Interviewer: The target is the HPr-like protein Crh from Oscillospiraceae.

Target sequence: MIRVKITDRNGLHARPAGLVTSIAQAYPGEVFLEKGHERCNAKNIFAVMALEAEYGDFVNVIACGKNSEKIEKEIEKAIQGFDEASSGERSF

Starting nanobody, numbered sequentially along the chain: QVQLQESGGGLVQAGGSLRLSCAASGTISSIKAMGWYRQAPGKEREFVATITRRGRTYYADSVKGRFTISRDNAKNTVYLQMNSLKPEDTAVYYCAVALKDPDSGYWLLVYWGQGTQVTVSS

Co-folded model of the target and the binder:
């Protein structure tokens, strides 16, 4: 389990929510997201969107099974994603 | 405790349009998001689109740019406008809702309705 702060100013909006769900669906074990007193199956985009996680919120990522820590870190990166407007500022 | 009533399916030629509707009734105050799945014969159910109570939307890549989800808060109704339809859009379309489970008080659960058939002929 890892605790992730939402650093995207738009929160866990459609793009990061879709990435989270894709990562979770590819993982054989169970994956949950938890915000406050609400918990959802991360493999279901309806439930992930329904968490309504916003900028500054904390979300727990809970994967169960083999390589759970790797999957939790991948989901953390998806939640905290890159701002498209700032991408490519310096590139090599 | 939530009832879903789907309508708007039917037969249409490729390139055509359909609009699906789903009205929710019962304990609707617990609904946090609404949307659509679809299932073609012999395939797994596929996510199509969702819209949250606050109006955030998400679409499957296969329908992005062609389908538009919207909601009427006064009627607790979600709509799916389907344009530029293709034969591969042929499926049973299920209305879905995400709501807080009253029994546990913390699980967000997803339910879906009986479905409406959409058939796109070439």

Designer: All structures and effects on binding here are computed estimates, and none has been tested by experiment.

Interviewer: The first trial combines Gly35Ser in the binder's CDR1 with Tyr58Phe in CDR2. How does it fare?

Designer: It is inferior to the start by the score. Ser35 reaches the target's Phe46, which glycine only grazes. Phe58, lacking tyrosine's hydroxyl, keeps the target's Ala14 but trades Gly18 and Ile45 for His13 and Met49. That displaced ring may be the cost, though either substitution could be responsible.

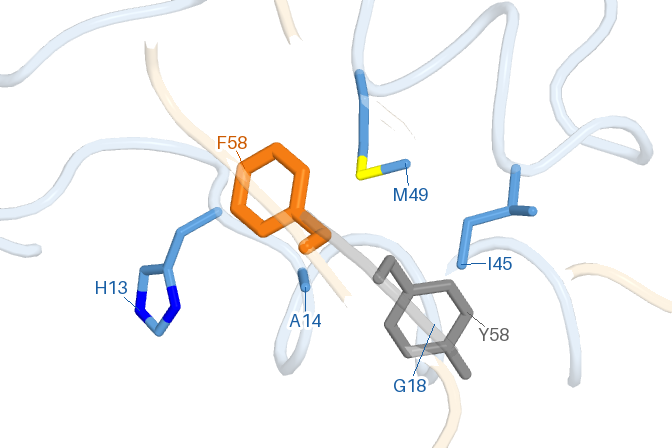
Tyr58Phe beside target His13, Ala14, Gly18, Ile45 and Met49, with the old side chain gray, the new one orange and target residues blue. Only one of the repeated predictions is pictured each time, with dashes for its possible hydrogen bonds; the text goes by what most predictions agree on, which may be fewer bonds.

Interviewer: What about Gly35Tyr with Arg54Asn in CDR2?

Designer: Predicted affinity is far lower. Tyr35 hydrogen-bonds to the backbone of target Ala50, but short, neutral Asn54 gives up arginine's salt bridges to target Glu52 and Glu54. The binder's Lys32 also loses its bridge to Glu52. Poorer charge pairing with this acidic loop is a plausible cause, as is the new bulk at 35.

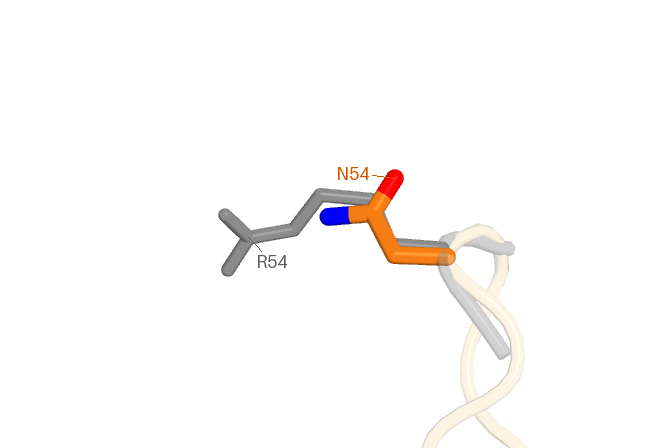
Arg54Asn, with the old binder laid onto the new pose and no target residue near enough to draw.

Interviewer: And Ala33Gly in CDR1 with Lys100Arg in CDR3?

Designer: This pair outperforms the start in silico and becomes the working design. Lys100 simply rests against target Glu38, whereas arginine, with its broad charged tip, adds a salt bridge there and a hydrogen bond to His37. Gly33 gives up alanine's packing on target Ala50. The new polar contacts look helpful, but the substitutions' shares can't be separated.

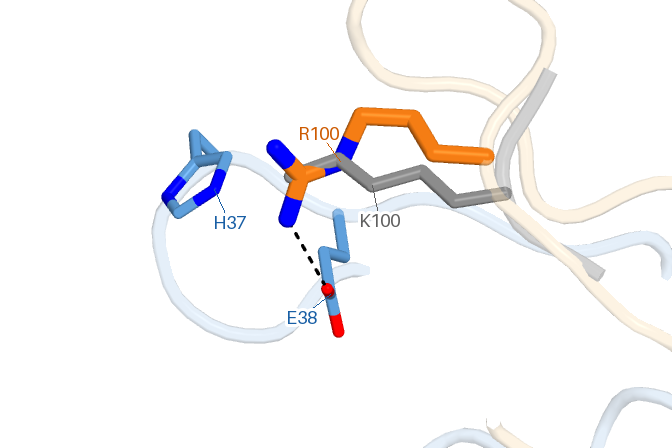
Lys100Arg with target His37 and Glu38.

Interviewer: What happens with Tyr58Val and, in CDR3, Ala96Arg?

Designer: They are computed to be strongly unfavorable. Tyr58 spans the target's helical residues Ala14, Gly18, Ile45 and Met49, while little valine reaches only Ala14. Arg96 still touches target Phe46 but brings a long, charged chain to a nonpolar contact. Either could hurt, and the binder's Phe47 and Thr52 lose packing too.

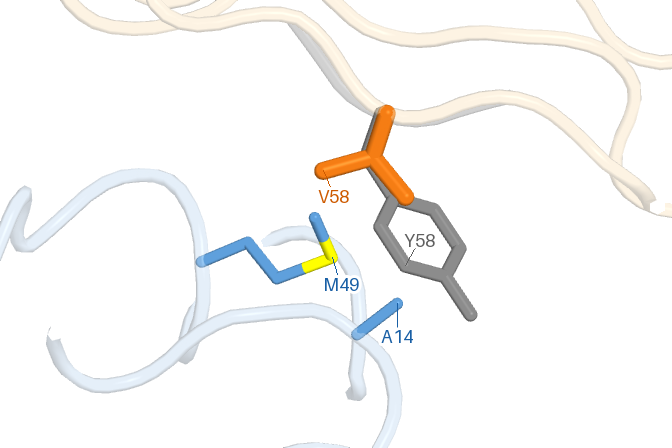
Tyr58Val with target Ala14 and Met49, the old binder laid onto the new pose.

Interviewer: How about Thr57Tyr in CDR2 and Ala98Leu in CDR3?

Designer: Predicted affinity is about unchanged, so neither is kept. Position 57 hardly meets the target with either side chain. Leu98 extends alanine's contact with target Phe46 to Ala47 and Ala50, while the binder's Lys32 comes off Ala50. The added packing may merely replace what was there.

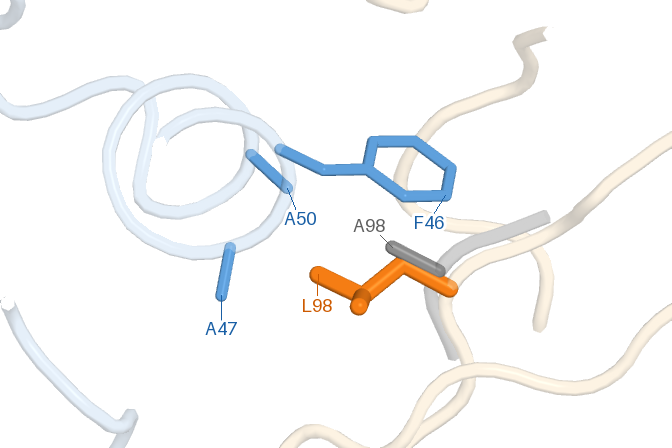
Ala98Leu with target Phe46, Ala47 and Ala50.

Interviewer: What does Arg100Asp do on its own?

Designer: It underperforms badly in silico. The hydrogen bond to target His37 and the salt bridge to Glu38 vanish, and a negative charge now sits near that glutamate. Repulsion replacing attraction probably explains much of the drop. The binder's Ala98 and Leu108 also lose contacts.

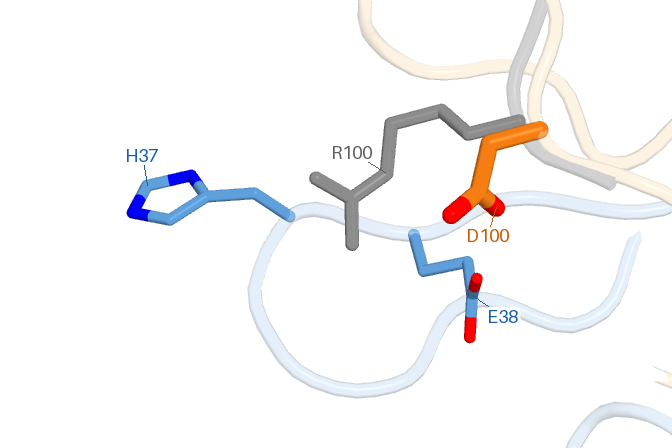
Arg100Asp with target His37 and Glu38.

Interviewer: And Arg54Ile?

Designer: By the score, it is inferior to the working design. Isoleucine preserves the backbone hydrogen bond and packing with target Glu52, but loses both packing and the salt bridge with Glu54. A hydrocarbon side chain apparently cannot replace a positive charge beside this acidic loop.

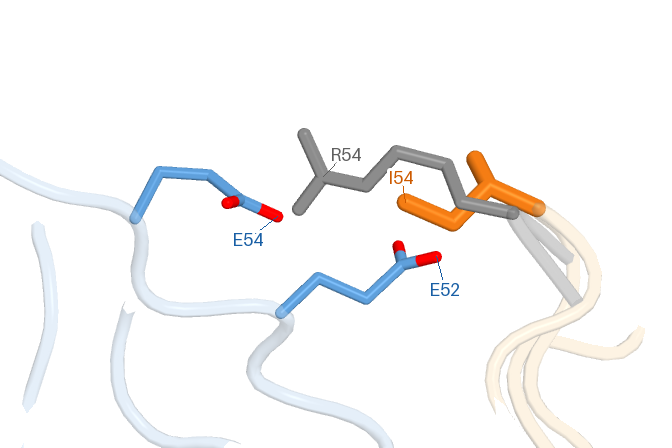
Arg54Ile with target Glu52 and Glu54.

Interviewer: What comes of Val110Ile in CDR3?

Designer: Predicted affinity is higher, and the substitution joins Gly33 and Arg100 in the working design. Valine lies against target Phe46. Isoleucine, one carbon larger, keeps that contact and reaches Ala47 as well. It seems to fill a little spare room on the hydrophobic helix while retaining valine's branched shape.

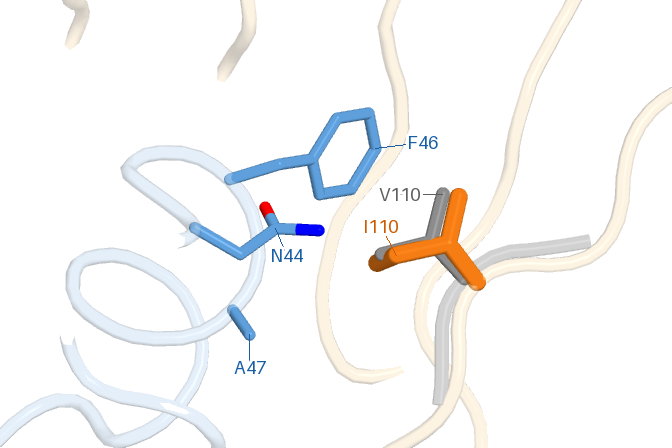
Val110Ile with target Asn44, Phe46 and Ala47.

Interviewer: What about Gly35Arg?

Designer: That is computed to be highly unfavorable. Arginine gains packing on target Ala50 and a salt bridge to Glu52, but the binder shifts its pose. Its framework Phe47 leaves target Ile45 and Phe46, and its Thr50 also leaves Phe46. Serine, tyrosine and arginine at 35 all appear in poorer designs, suggesting little room there, though only arginine is tried alone.

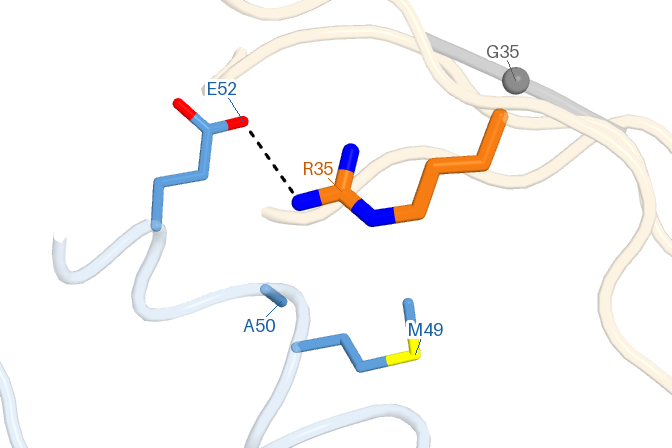
Gly35Arg with target Met49, Ala50 and Glu52, the old binder laid onto the new pose.

Interviewer: How does Tyr106Lys in CDR3 compare?

Designer: It is level with the working design by the score and is not adopted. Both residues touch target Arg39 and hydrogen-bond to it backbone to backbone. Lysine adds a salt bridge to target Glu34 but also brings its charge near the positive Arg39, so the effects may cancel.

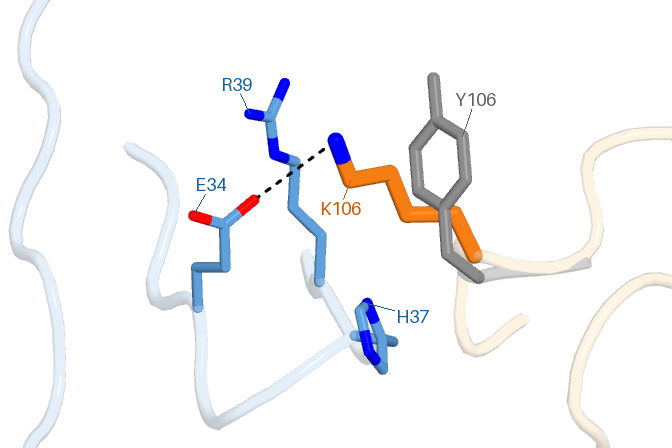
Tyr106Lys with target Glu34, His37 and Arg39.

Interviewer: Suppose Ala98Leu is paired with Gly105Trp, also in CDR3?

Designer: The pair underperforms in silico. Leu98 again covers target Phe46, Ala47 and Ala50, but the binder's Ile110 loses Ala47 and its Leu108 loses Leu51. Trp105 finds no lasting contact, where glycine brushed target His37. Leucine may crowd its neighbors now that Ile110 is present, or the loop may need glycine's flexibility.

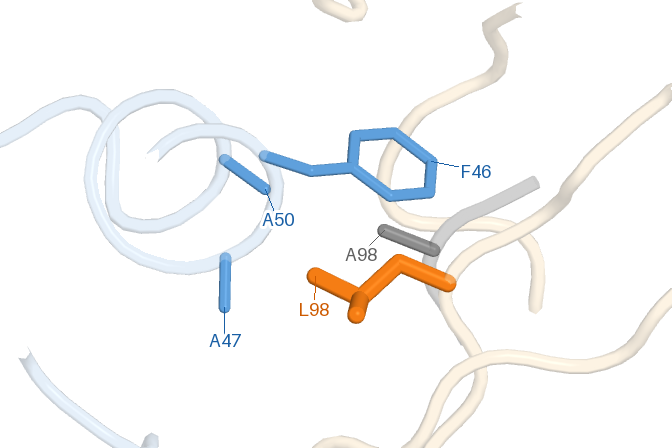
Ala98Leu with target Phe46, Ala47 and Ala50.

Interviewer: What is the effect of Arg54Lys?

Designer: It is computed to be roughly neutral, and arginine stays. Lysine retains the backbone hydrogen bond and packing with target Glu52, along with the salt bridge to Glu54. Set beside the isoleucine and asparagine results, this suggests that a long, positive side chain matters more than arginine's particular shape.

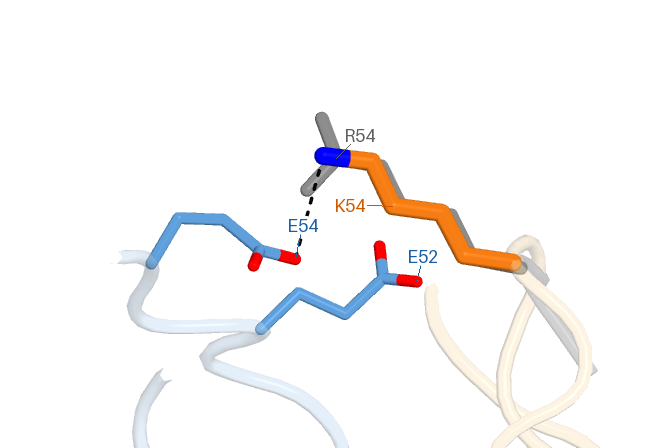
Arg54Lys with target Glu52 and Glu54.

Interviewer: And Gly33Ile together with Arg56Tyr in CDR2?

Designer: Predicted affinity is much lower. Ile33 presses on target Phe46, Met49 and Ala50, yet the binder's Thr52 loses Met49 and its Arg54 loses Glu52. Tyr56 lies against target His13, giving up arginine's hydrogen bond to the Asn10 backbone and its salt bridge to Glu54. Crowding at 33, lost polar contacts at 56, or both could account for it.

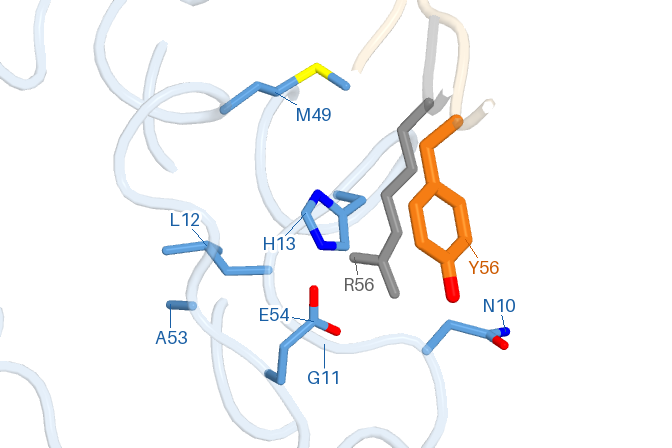
Arg56Tyr with target Asn10, Gly11, Leu12, His13, Met49, Ala53 and Glu54.

Interviewer: What about Tyr106Asn with Leu108Val in CDR3?

Designer: They perform on a par with the working design in silico and are left out. Asn106 swaps packing on target Arg39 for a hydrogen bond to the His37 backbone. Val108 touches target Ala47 instead of Glu38 and Leu51. Both keep their main-chain hydrogen bonds to Arg39, which may be why the changes are tolerated.

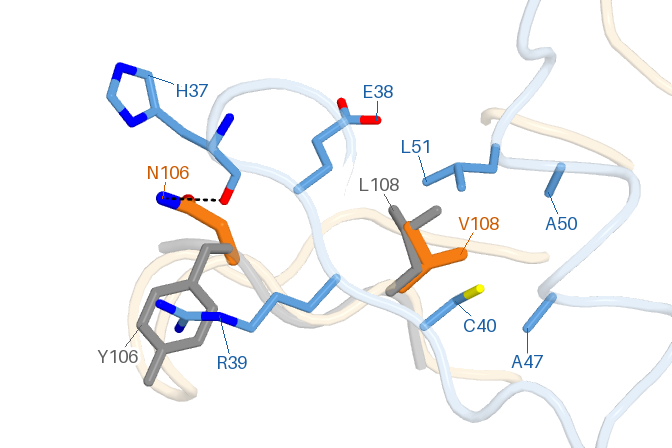
Leu108Val and Tyr106Asn with target His37, Glu38, Arg39, Cys40, Ala47, Ala50 and Leu51.

Interviewer: And Leu108Ile alone?

Designer: The score shows no real difference, so leucine remains. Isoleucine keeps the contacts with target Glu38 and Leu51 and the backbone bond to Arg39, and adds Ala47 and Ala50. The contacts don't explain why that extra packing brings no gain.

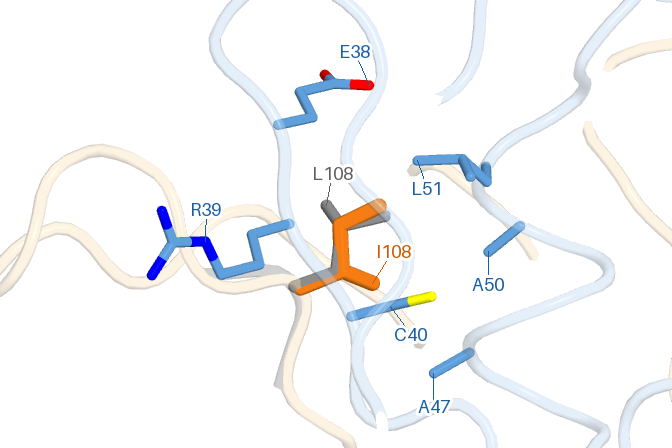
Leu108Ile with target Glu38, Arg39, Cys40, Ala47, Ala50 and Leu51.

Interviewer: How do Thr52Val in CDR2 and Ala96Pro fare?

Designer: They are markedly inferior by the score. Valine resembles threonine in shape but has no hydroxyl, so the hydrogen bond to target Glu52 goes, as does packing on Met49. Pro96 still meets target Phe46, but its rigid ring may distort the base of CDR3. The binder's Phe47 also loses Phe46, and its Tyr58 loses Gly18 and Ile45. Neither substitution can be singled out.

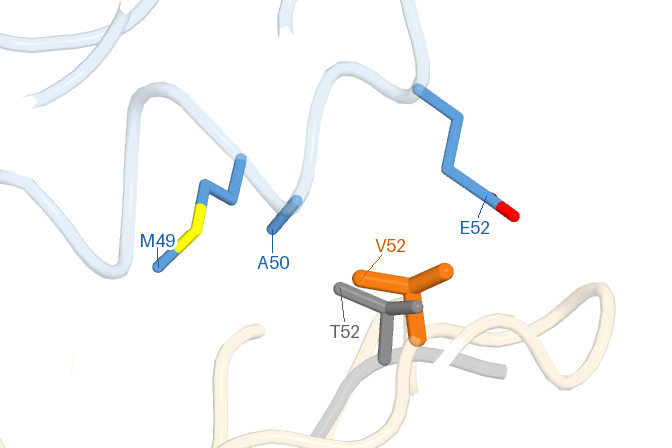
Thr52Val with target Met49, Ala50 and Glu52.

Interviewer: What about Leu99Ala and Asp101Asn, both in CDR3?

Designer: Together they are computed to be unfavorable. Neither position makes a stable contact with the target before or after, so direct contacts don't explain it. The binder's Ile110 does lose target Ala47, hinting that these residues help shape the loop.

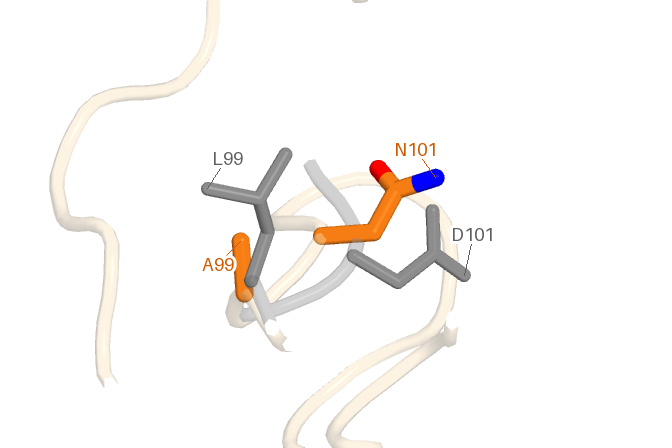
Leu99Ala and Asp101Asn, with no target residue near enough to draw.

Interviewer: And Tyr106Phe?

Designer: Predicted affinity is essentially the same, and tyrosine stays. Phenylalanine keeps both the packing and the backbone hydrogen bond with target Arg39, so the hydroxyl appears dispensable. As with lysine and asparagine here, the main chain seems to supply what matters.

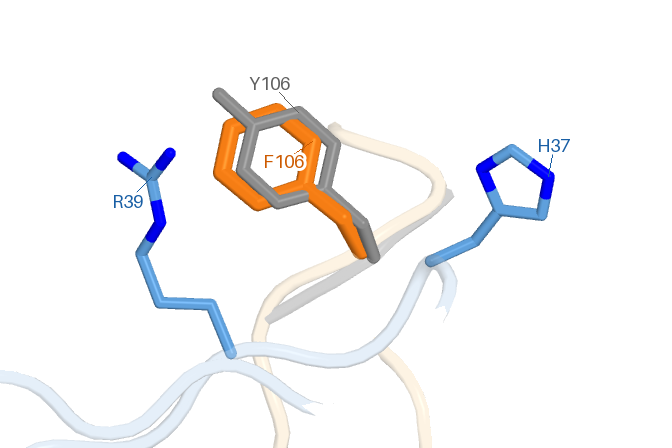
Tyr106Phe with target His37 and Arg39.

Interviewer: Which design comes out best overall?

Designer: The one carrying Ala33Gly, Lys100Arg and Val110Ile. It is far superior to the start by the score, and its interface is predicted with confidence.

Final sequence: QVQLQESGGGLVQAGGSLRLSCAASGTISSIKGMGWYRQAPGKEREFVATITRRGRTYYADSVKGRFTISRDNAKNTVYLQMNSLKPEDTAVYYCAVALRDPDSGYWLLIYWGQGTQVTVSS

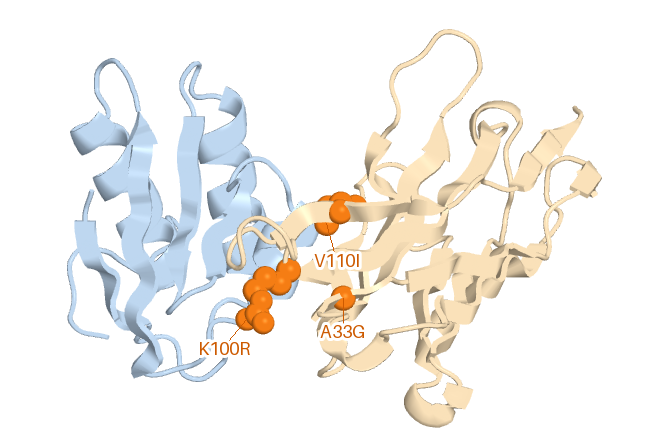
The whole final complex, with the target pale blue, the binder pale orange and side chains that differ from the start as orange spheres.

Interviewer: What does this target want from a binder?

Designer: The predictions favor a close, nonpolar fit around the target's Phe46 and its helical neighbors. The binder supplies that through Tyr37, Phe47, Thr50, Ala96, Ala98 and Ile110, with Tyr58 spanning the adjoining surface. Isoleucine is preferred to valine at 110, and the best design keeps binder positions 33, 35 and 96 small.

At the acidic edges, the predictions favor positive side chains: arginine or lysine at binder position 54 for target Glu54, supported by Arg56, and Lys32 and Arg100 near target Glu38, although Arg100's contacts vary between models. The binder's Thr52 offers a hydroxyl to target Glu52. Along the target's strand, binder positions 106 and 108 bond to the Arg39 backbone and accept several side chains, while Trp107 packs against target Phe32, Arg39 and Cys40.

The predictions argue against a negative charge at binder position 100, losing the positive charge at 54, and bulk at 35. A new contact seems to be worth little when it displaces the packing around the target's Phe46.